The binder covers a mostly helical face of its target, a VapC family toxin from a type II toxin-antitoxin system of Isoptericola, along with the neighbouring loops and strand edges. This surface mixes hydrophobic side chains with charged and polar ones. The binder is a nanobody, numbered sequentially along its chain rather than by an antibody scheme. Nothing here was measured: all structures and outcomes are computed predictions.

Target sequence: MTAVVDASILAEYLVGSDAGMTARRHFAAHDSDLHAPDHAFIEVMTVLRGWDLGGHVPSARLGSALEDLSIVPLRRWPVDRLRGRIWALRQNISAYDAGYIALAEQLDASLLTADRHLERAAERFSPCAVELIAASTGR

Starting nanobody: QVQLAESGGGLVQPGGSLRLSCSASGGNFDEIQFGWYRQAPGKQRELVASIGSARNGRTNYADSVKGRFTISRDNVEKRVYLEMNNLKPEDTAVYYCNAIYDFGTYWGQGTQVTVSS

The predicted pose of the binder on its target:
Amino acid sequence: MTAVVDASILAEYLVGSDAGMTARRHFAAHDSDLHAPDHAFIEVMTVLRGWDLGGHVPSARLGSALEDLSIVPLRRWPVDRLRGRIWALRQNISAYDAGYIALAEQLDASLLTADRHLERAAERFSPCAVELIAASTGR
Amino acid sequence: QVQLAESGGGLVQPGGSLRLSCSASGGNFDEIQFGWYRQAPGKQRELVASIGSARNGRTNYADSVKGRFTISRDNVEKRVYLEMNNLKPEDTAVYYCNAIYDFGTYWGQGTQVTVSS
């Protein structure tokens, strides 16, 4: 079973938070067949940066998470292939969020996220399966 | 490549019912995610209902149709249905079947539904 991961849950996974440990079990249930659109990587770095500036995670752990990002067995997808569906969702969903939803739709995958706004958008505007894992790292 | 054809539209009185049908060919039907959209004159096309793959089965409905419309799929006959009950004049539109499959988005030609007031 294929999964699409967004930046929120990927960041939790990389730092090994409580939500990240839960995510690890969910990834295993999907045979660790993990996918993300390319913009997820910039968004992960944005999340990690916010945690550093906010003092929520030790800098050494964030450095390790950044290194681990390069070796996560994650298939990356060009966003251009999703442009038609992203545009179709524009009235209700940001392009950033629509990229995750559109990829999950195209792969017939479950969308794994720690972001309640993304989960609600998917539930309301898409038939894709979505799994919410409650965030456990600061804000 | 997925090809879609809608049928079942027509003229109906307020409070009446219609059942739209969409046949799908091409691709693996069980993996296709389907939706019904509608477009009234001068308005943008809007989602009415959607249904996930045979494995997923999740359905979604626009707030304006929840409780009145039901989307379903017949995986043997390879058809998707929209059962529309308690129809209102504001439901008047062209209804389109939509399919999402293997990095493609596919549309039927549309079927007119008119609810006379």

Each trial makes one or more swaps in the parent, the best design up to that point, and is compared with it.

Q: Does F103I disrupt the binder's association with the target?

A: Yes, association is predicted to suffer. The binder's Phe103, in CDR3, nestles among the target's Trp77, Arg81, Leu82, Leu103, Gln106 and Leu107, and its backbone hydrogen-bonds to Gln106. With isoleucine, the binder cannot be placed reliably. A smaller, branched side chain probably fills this largely hydrophobic pocket less well than a flat ring. The parent stays.

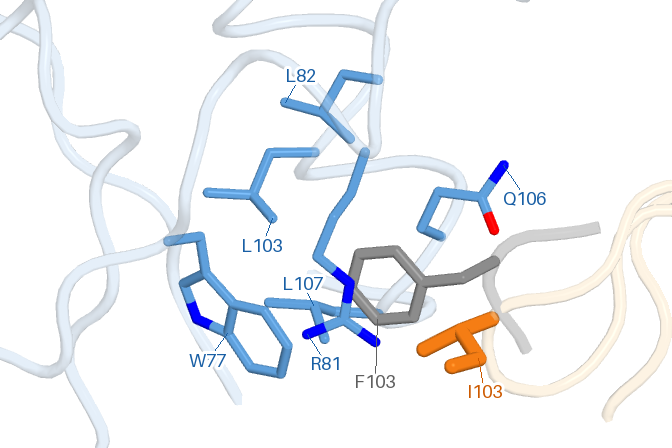
F103I, with the old side chain gray, the new one orange, and the target's Trp77, Arg81, Leu82, Leu103, Gln106 and Leu107 blue. Only one of the repeated predictions is pictured each time, with dashes for its possible hydrogen bonds; a bond that most other predictions lack is treated as absent in the text.

Q: Is the interaction likely to be reinforced by I51W?

A: No, it is predicted to be undermined. The binder's Ile51, in CDR2, only grazes the target's Pro127, and the tryptophan variant has no dependable docking position. So slight a contact explains little, though the bulky ring may disturb the nanobody's own packing. Ile51 remains.

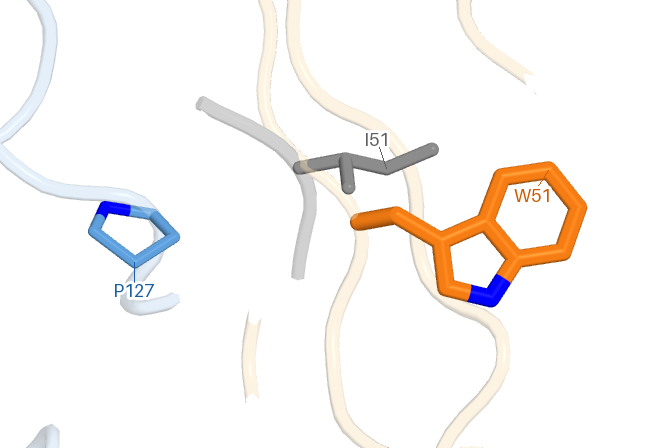
I51W beside the target's Pro127.

Q: Would the F103D variant bind more weakly than the parent, or more strongly?

A: More weakly, by prediction. The ring's contacts with the target's Trp77 and leucines give way to an uncertain binding mode. Aspartate is short and charged, and burying it would presumably cost hydration while leaving the pocket underfilled. The swap is dropped.

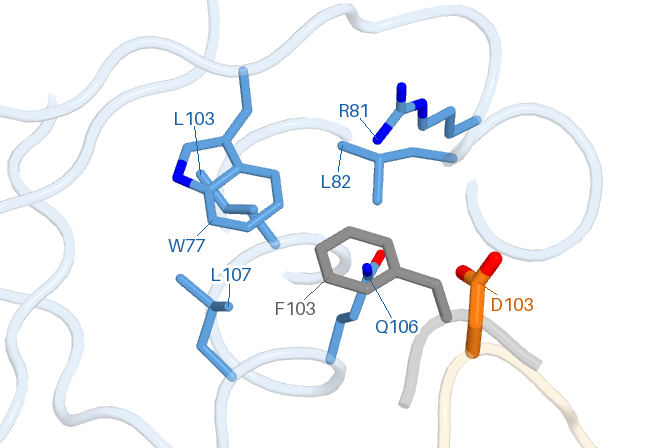
F103D amid the target's Trp77, Arg81, Leu82, Leu103, Gln106 and Leu107.

Q: Quick check on I100K: gain, loss, or wash?

A: A predicted loss. The binder's Ile100, in CDR3, rests against the target's Arg85, Glu105 and Gln106, whereas lysine yields no trustworthy complex. Despite the nearby glutamate, this spot seems to suit compact, nonpolar packing, and Arg85 could repel an added positive charge. Ile100 is kept.

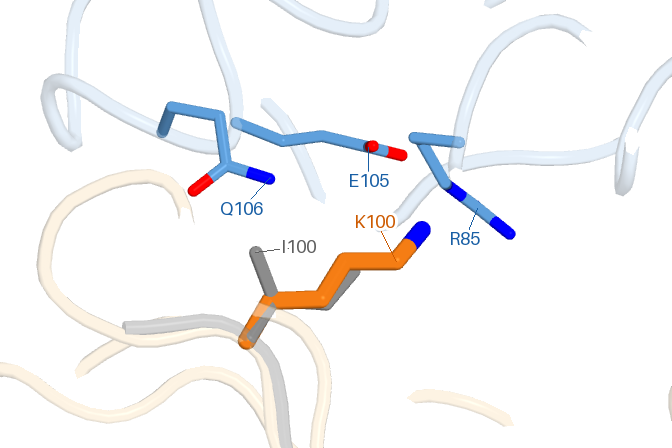
I100K laid onto the parent's pose, with the target's Arg85, Glu105 and Gln106.

Q: In your opinion, does Q33Y push affinity up or down?

A: Up, and by a lot in the prediction. The binder's Gln33, in CDR1, hydrogen-bonds to the backbone of the target's Glu105 and lies against Glu105 and Pro127. Tyrosine gives up that bond for one to Asp108, and spreads across Glu105, Asp108, Pro127 and Cys128. A broad ring with a polar tip plausibly suits a proline bordered by acids. In the framework, the binder's Asn60 shifts its contacts and Leu47 leaves the target's Phe125. This variant becomes the parent.

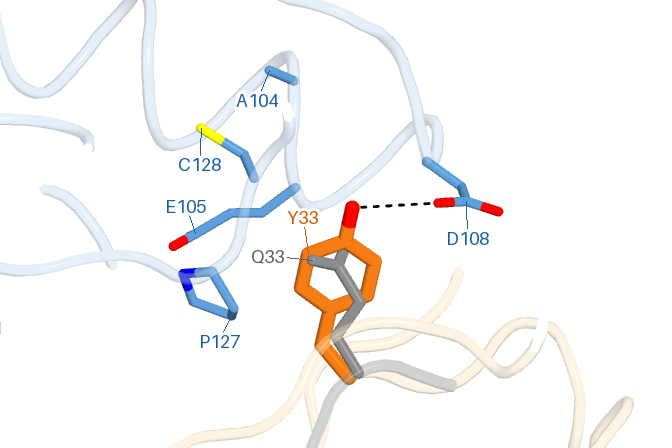
Q33Y with the target's Ala104, Glu105, Asp108, Pro127 and Cys128.

Q: Does R58W disrupt the association?

A: Yes, severely, according to the prediction. In the new parent, the binder's Arg58, in CDR2, lies along the target's Pro127 and Ala129. With tryptophan, no convincing arrangement emerges. Arginine's long, flexible chain may follow this surface in a way that a rigid double ring cannot. Arg58 stays.

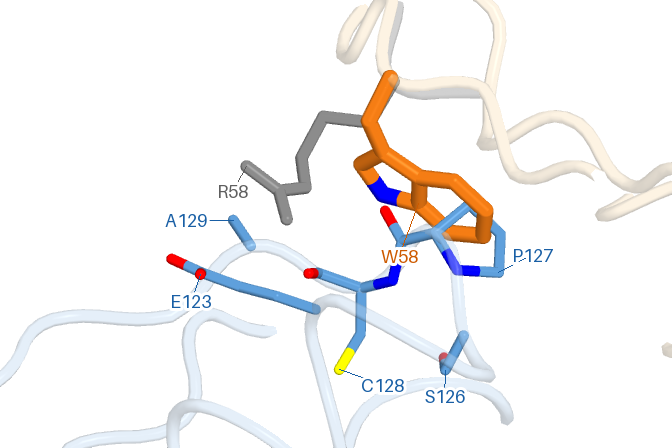
R58W laid onto the parent's pose, with the target's Glu123 and Ser126 through Ala129.

Q: Is T105F likely to reinforce the interaction?

A: Yes, it is predicted to be greatly reinforced. The binder's Thr105, in CDR3, merely brushes the target's Gln106. Phenylalanine reaches a helix and settles onto Gly84, Arg85 and Ala88, where the small glycine and alanine likely leave a shelf for a ring. Elsewhere, the binder's Tyr37 meets Ala88, its Asn60 meets Ser126, and its Asp102 backbone hydrogen-bonds to Gln106. The parent now carries Q33Y+T105F.

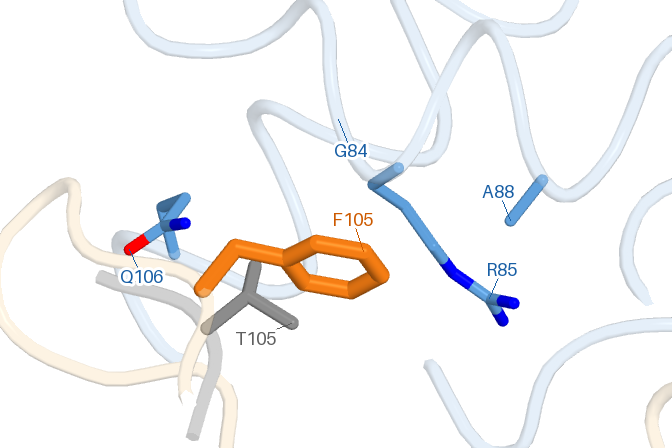
T105F with the target's Gly84, Arg85, Ala88 and Gln106.

Q: Would R58S+D102S bind more weakly than the parent, or more strongly?

A: More weakly is the expectation. The binder's Ser58 still touches the target's Pro127 but no longer reaches Ala129. In CDR3, Ser102 retains the backbone hydrogen bond to the target's Gln106. The shorter reach at position 58 could matter, but the swaps come together, so neither can be singled out. Both are set aside.

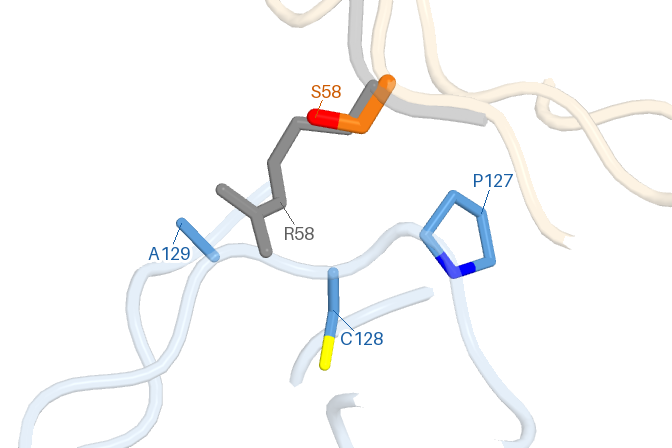
R58S with the target's Pro127, Cys128 and Ala129.

Q: A quick call on G52R: gain, loss, or wash?

A: A large predicted loss. The binder's Gly52, in CDR2, sits at the very edge of contact with the target's Pro127. Arginine leaves the binder's placement unresolved. There may be no room for a long side chain, or the loop may need glycine's backbone freedom. The parent is unchanged.

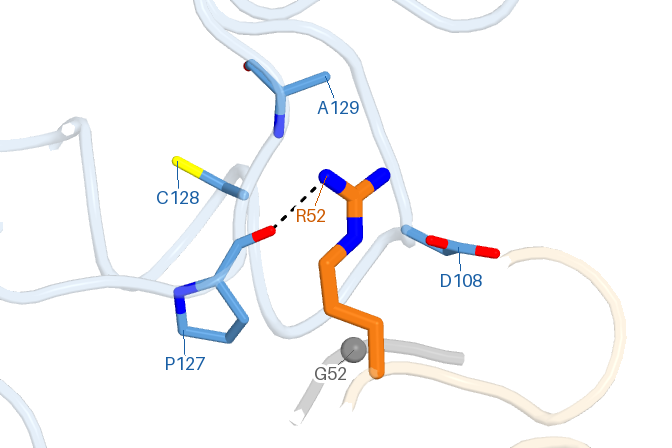
G52R near the target's Asp108, Pro127, Cys128 and Ala129.

Q: Do you think S50G+S53N pushes affinity up or down?

A: Up, as modelled. Both swaps are in CDR2. The binder's Ser50 rests on the target's Pro127, which Gly50 hardly reaches, while Asn53 hydrogen-bonds to the target's Asp108 just as serine does. In the framework, Leu47 regains the target's Phe125, and Asn60 trades hydrogen bonds to the backbones of Glu123 and Arg124 for one to that of Phe125. The local contacts do not explain the gain; a small reseating of the binder might. Neither swap is tested alone, and both join the parent.

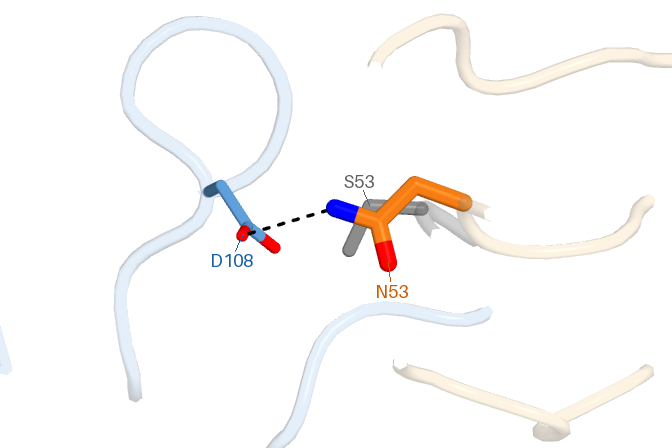
S53N beside the target's Asp108.

Q: Does F105H disrupt the association?

A: Yes, the predicted disruption is large. The binder's His105 keeps touching the target's Gly84 and Arg85, and even hydrogen-bonds to the Gly84 backbone, but it loses Ala88. The binder's Gly104 also loses its bond to Gln106, and Asn60 switches its bond from Phe125 to Arg124. A smaller, more polar ring seems a poor match for this shelf. Phe105 stays.

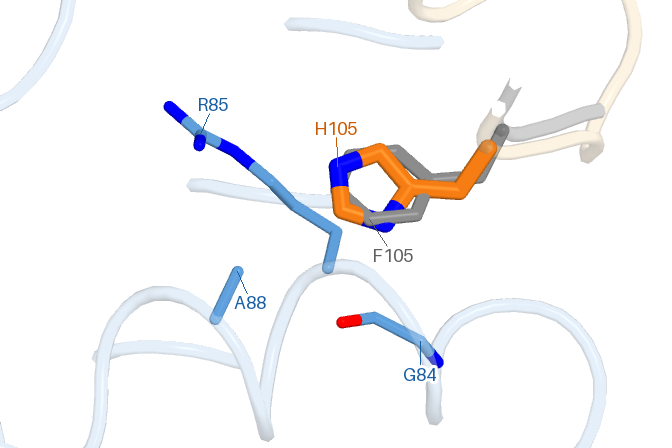
F105H with the target's Gly84, Arg85 and Ala88.

Q: Is the interaction likely to be reinforced by R55K+R58E?

A: No, it is predicted to be badly undermined. In the parent's CDR2, Arg55 forms a salt bridge with the target's Asp108, and Arg58 covers Pro127 and Ala129. The variant cannot be docked with any certainty. Lysine keeps the charge but lacks arginine's forked tip, while glutamate shortens the side chain and brings negative charge to the Asp108 side of the interface. Either could be responsible, and both are discarded.

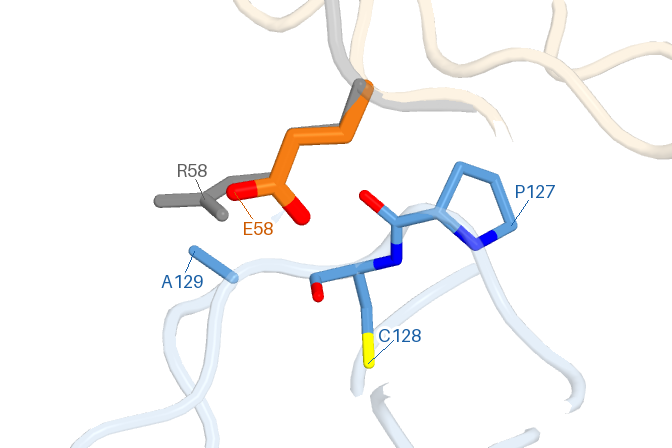
R58E laid onto the parent's pose, with the target's Pro127, Cys128 and Ala129.

Q: Would I51F+F103H bind more weakly than the parent, or more strongly?

A: Much more weakly, the prediction says. The binder's Ile51 skims the target's Pro127, and Phe103 fills the pocket beside Trp77; with both replaced, no reliable complex forms in the model. Histidine is probably too small and polar for the pocket, and a ring at 51 may again crowd the fold. Their separate effects are unknown. The parent stands.

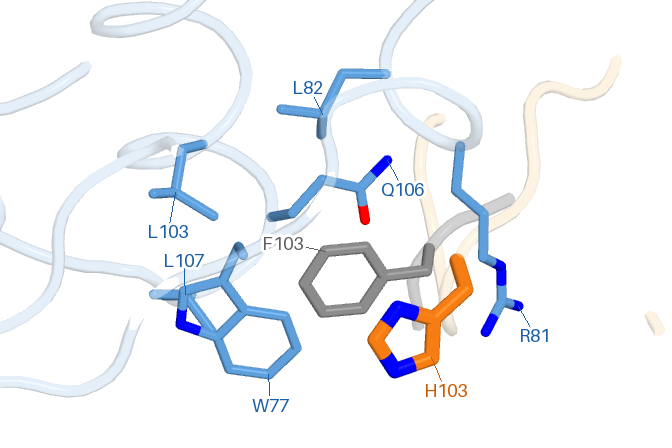
F103H laid onto the parent's pose, with the target's Trp77, Arg81, Leu82, Leu103, Gln106 and Leu107.

Q: Quick check on G104T: gain, loss, or wash?

A: A heavy computed loss. The backbone of the binder's Gly104, in CDR3, hydrogen-bonds to the target's Gln106, but threonine makes only glancing contact there. Its branched side chain likely restricts the backbone shape that this bond requires. Gly104 is retained.

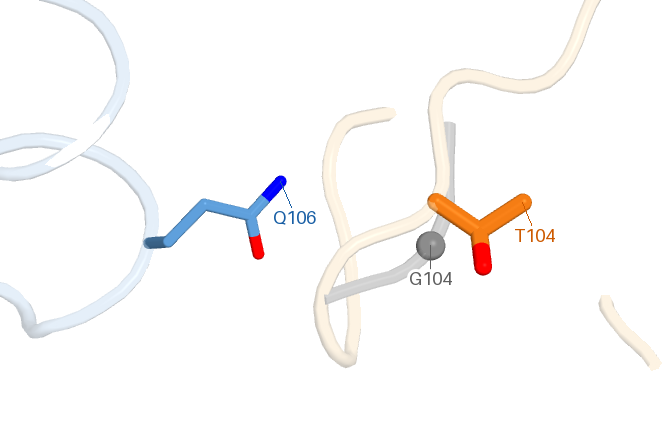
G104T beside the target's Gln106.

Q: Would you say F105Y pushes affinity up or down?

A: Sharply down, in the prediction. The binder's Tyr105 lies on the same target residues as phenylalanine, Gly84, Arg85 and Ala88, so the contacts do not account for the drop. The added hydroxyl may be poorly accommodated, which, together with the histidine result, suggests a preference for a nonpolar ring. Phe105 remains.

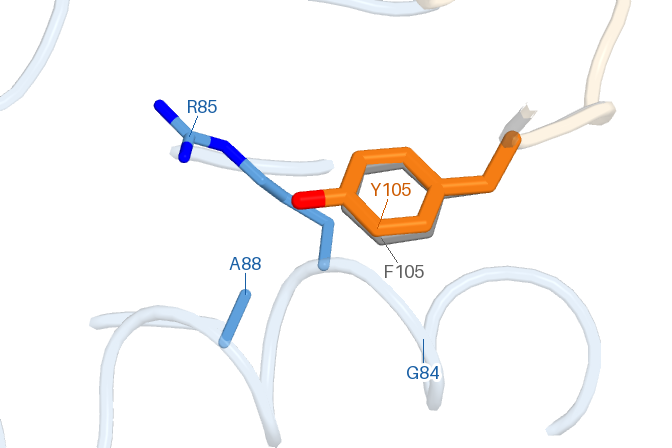
F105Y with the target's Gly84, Arg85 and Ala88.

Q: Does Y33I+N53T disrupt the association?

A: Yes, it is predicted to be greatly disrupted. The binder's Tyr33 covers the target's Glu105, Asp108 and Pro127 and hydrogen-bonds to Asp108, whereas Ile33 touches only Glu105. Thr53 preserves its position's hydrogen bond to Asp108 and also leans against that residue. Losing the tyrosine is the likelier cause, although the pairing leaves this unproven. Neither swap is kept.

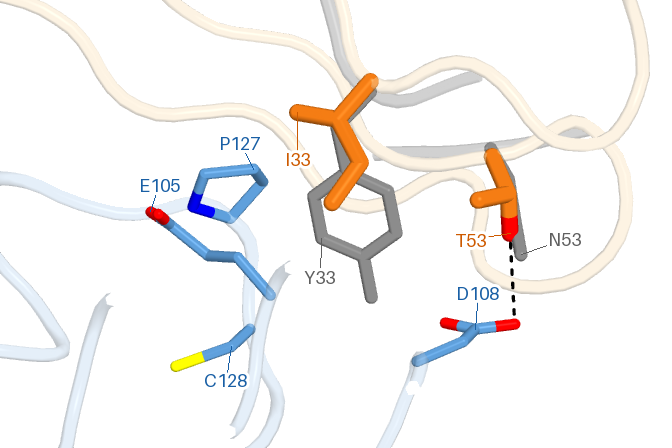
Y33I+N53T with the target's Glu105, Asp108, Pro127 and Cys128.

The best design overall carries Q33Y+S50G+S53N+T105F. It is predicted to bind far better than the starting nanobody, and its interface is modelled with confidence.

Final nanobody: QVQLAESGGGLVQPGGSLRLSCSASGGNFDEIYFGWYRQAPGKQRELVAGIGNARNGRTNYADSVKGRFTISRDNVEKRVYLEMNNLKPEDTAVYYCNAIYDFGFYWGQGTQVTVSS

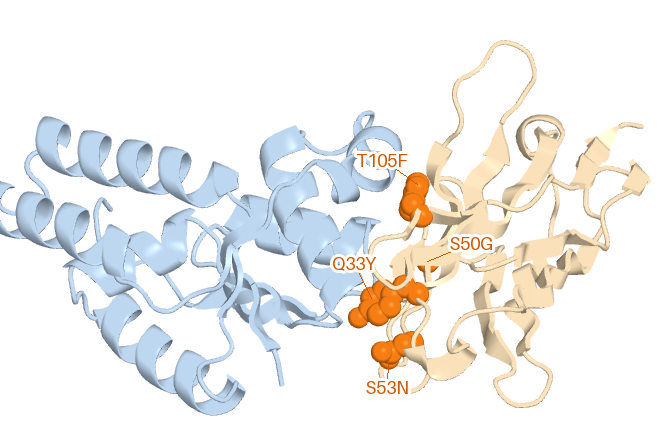
The final complex, with the target pale blue, the binder pale orange, and side chains that differ from the start as orange spheres.

For this target, the predictions favor a CDR3 with two nonpolar rings: Phe103 in the pocket around the target's Trp77 and leucines, and Phe105 on the Gly84 to Ala88 shelf. They also favor Gly104 between them, bonding through its backbone to the target's Gln106, and Ile100 alongside. In CDR1, they favor Tyr33, whose ring covers the target's Pro127 while it hydrogen-bonds to Asp108.

In CDR2, the favored combination is Gly50 with Asn53, plus Arg55 pairing with the target's Asp108 and Arg58 reaching Ala129, although several of these were varied only in pairs. The binder's framework residues Tyr37, Gln44, Leu47, Asn60 and Asp63 also contact the target, as does Asn56 in CDR2, but none was varied. The predictions disfavor smaller or polar replacements at binder position 103, polar rings at 105, lysine at 100, tryptophan at 58, and added bulk at 51, 52 or 104.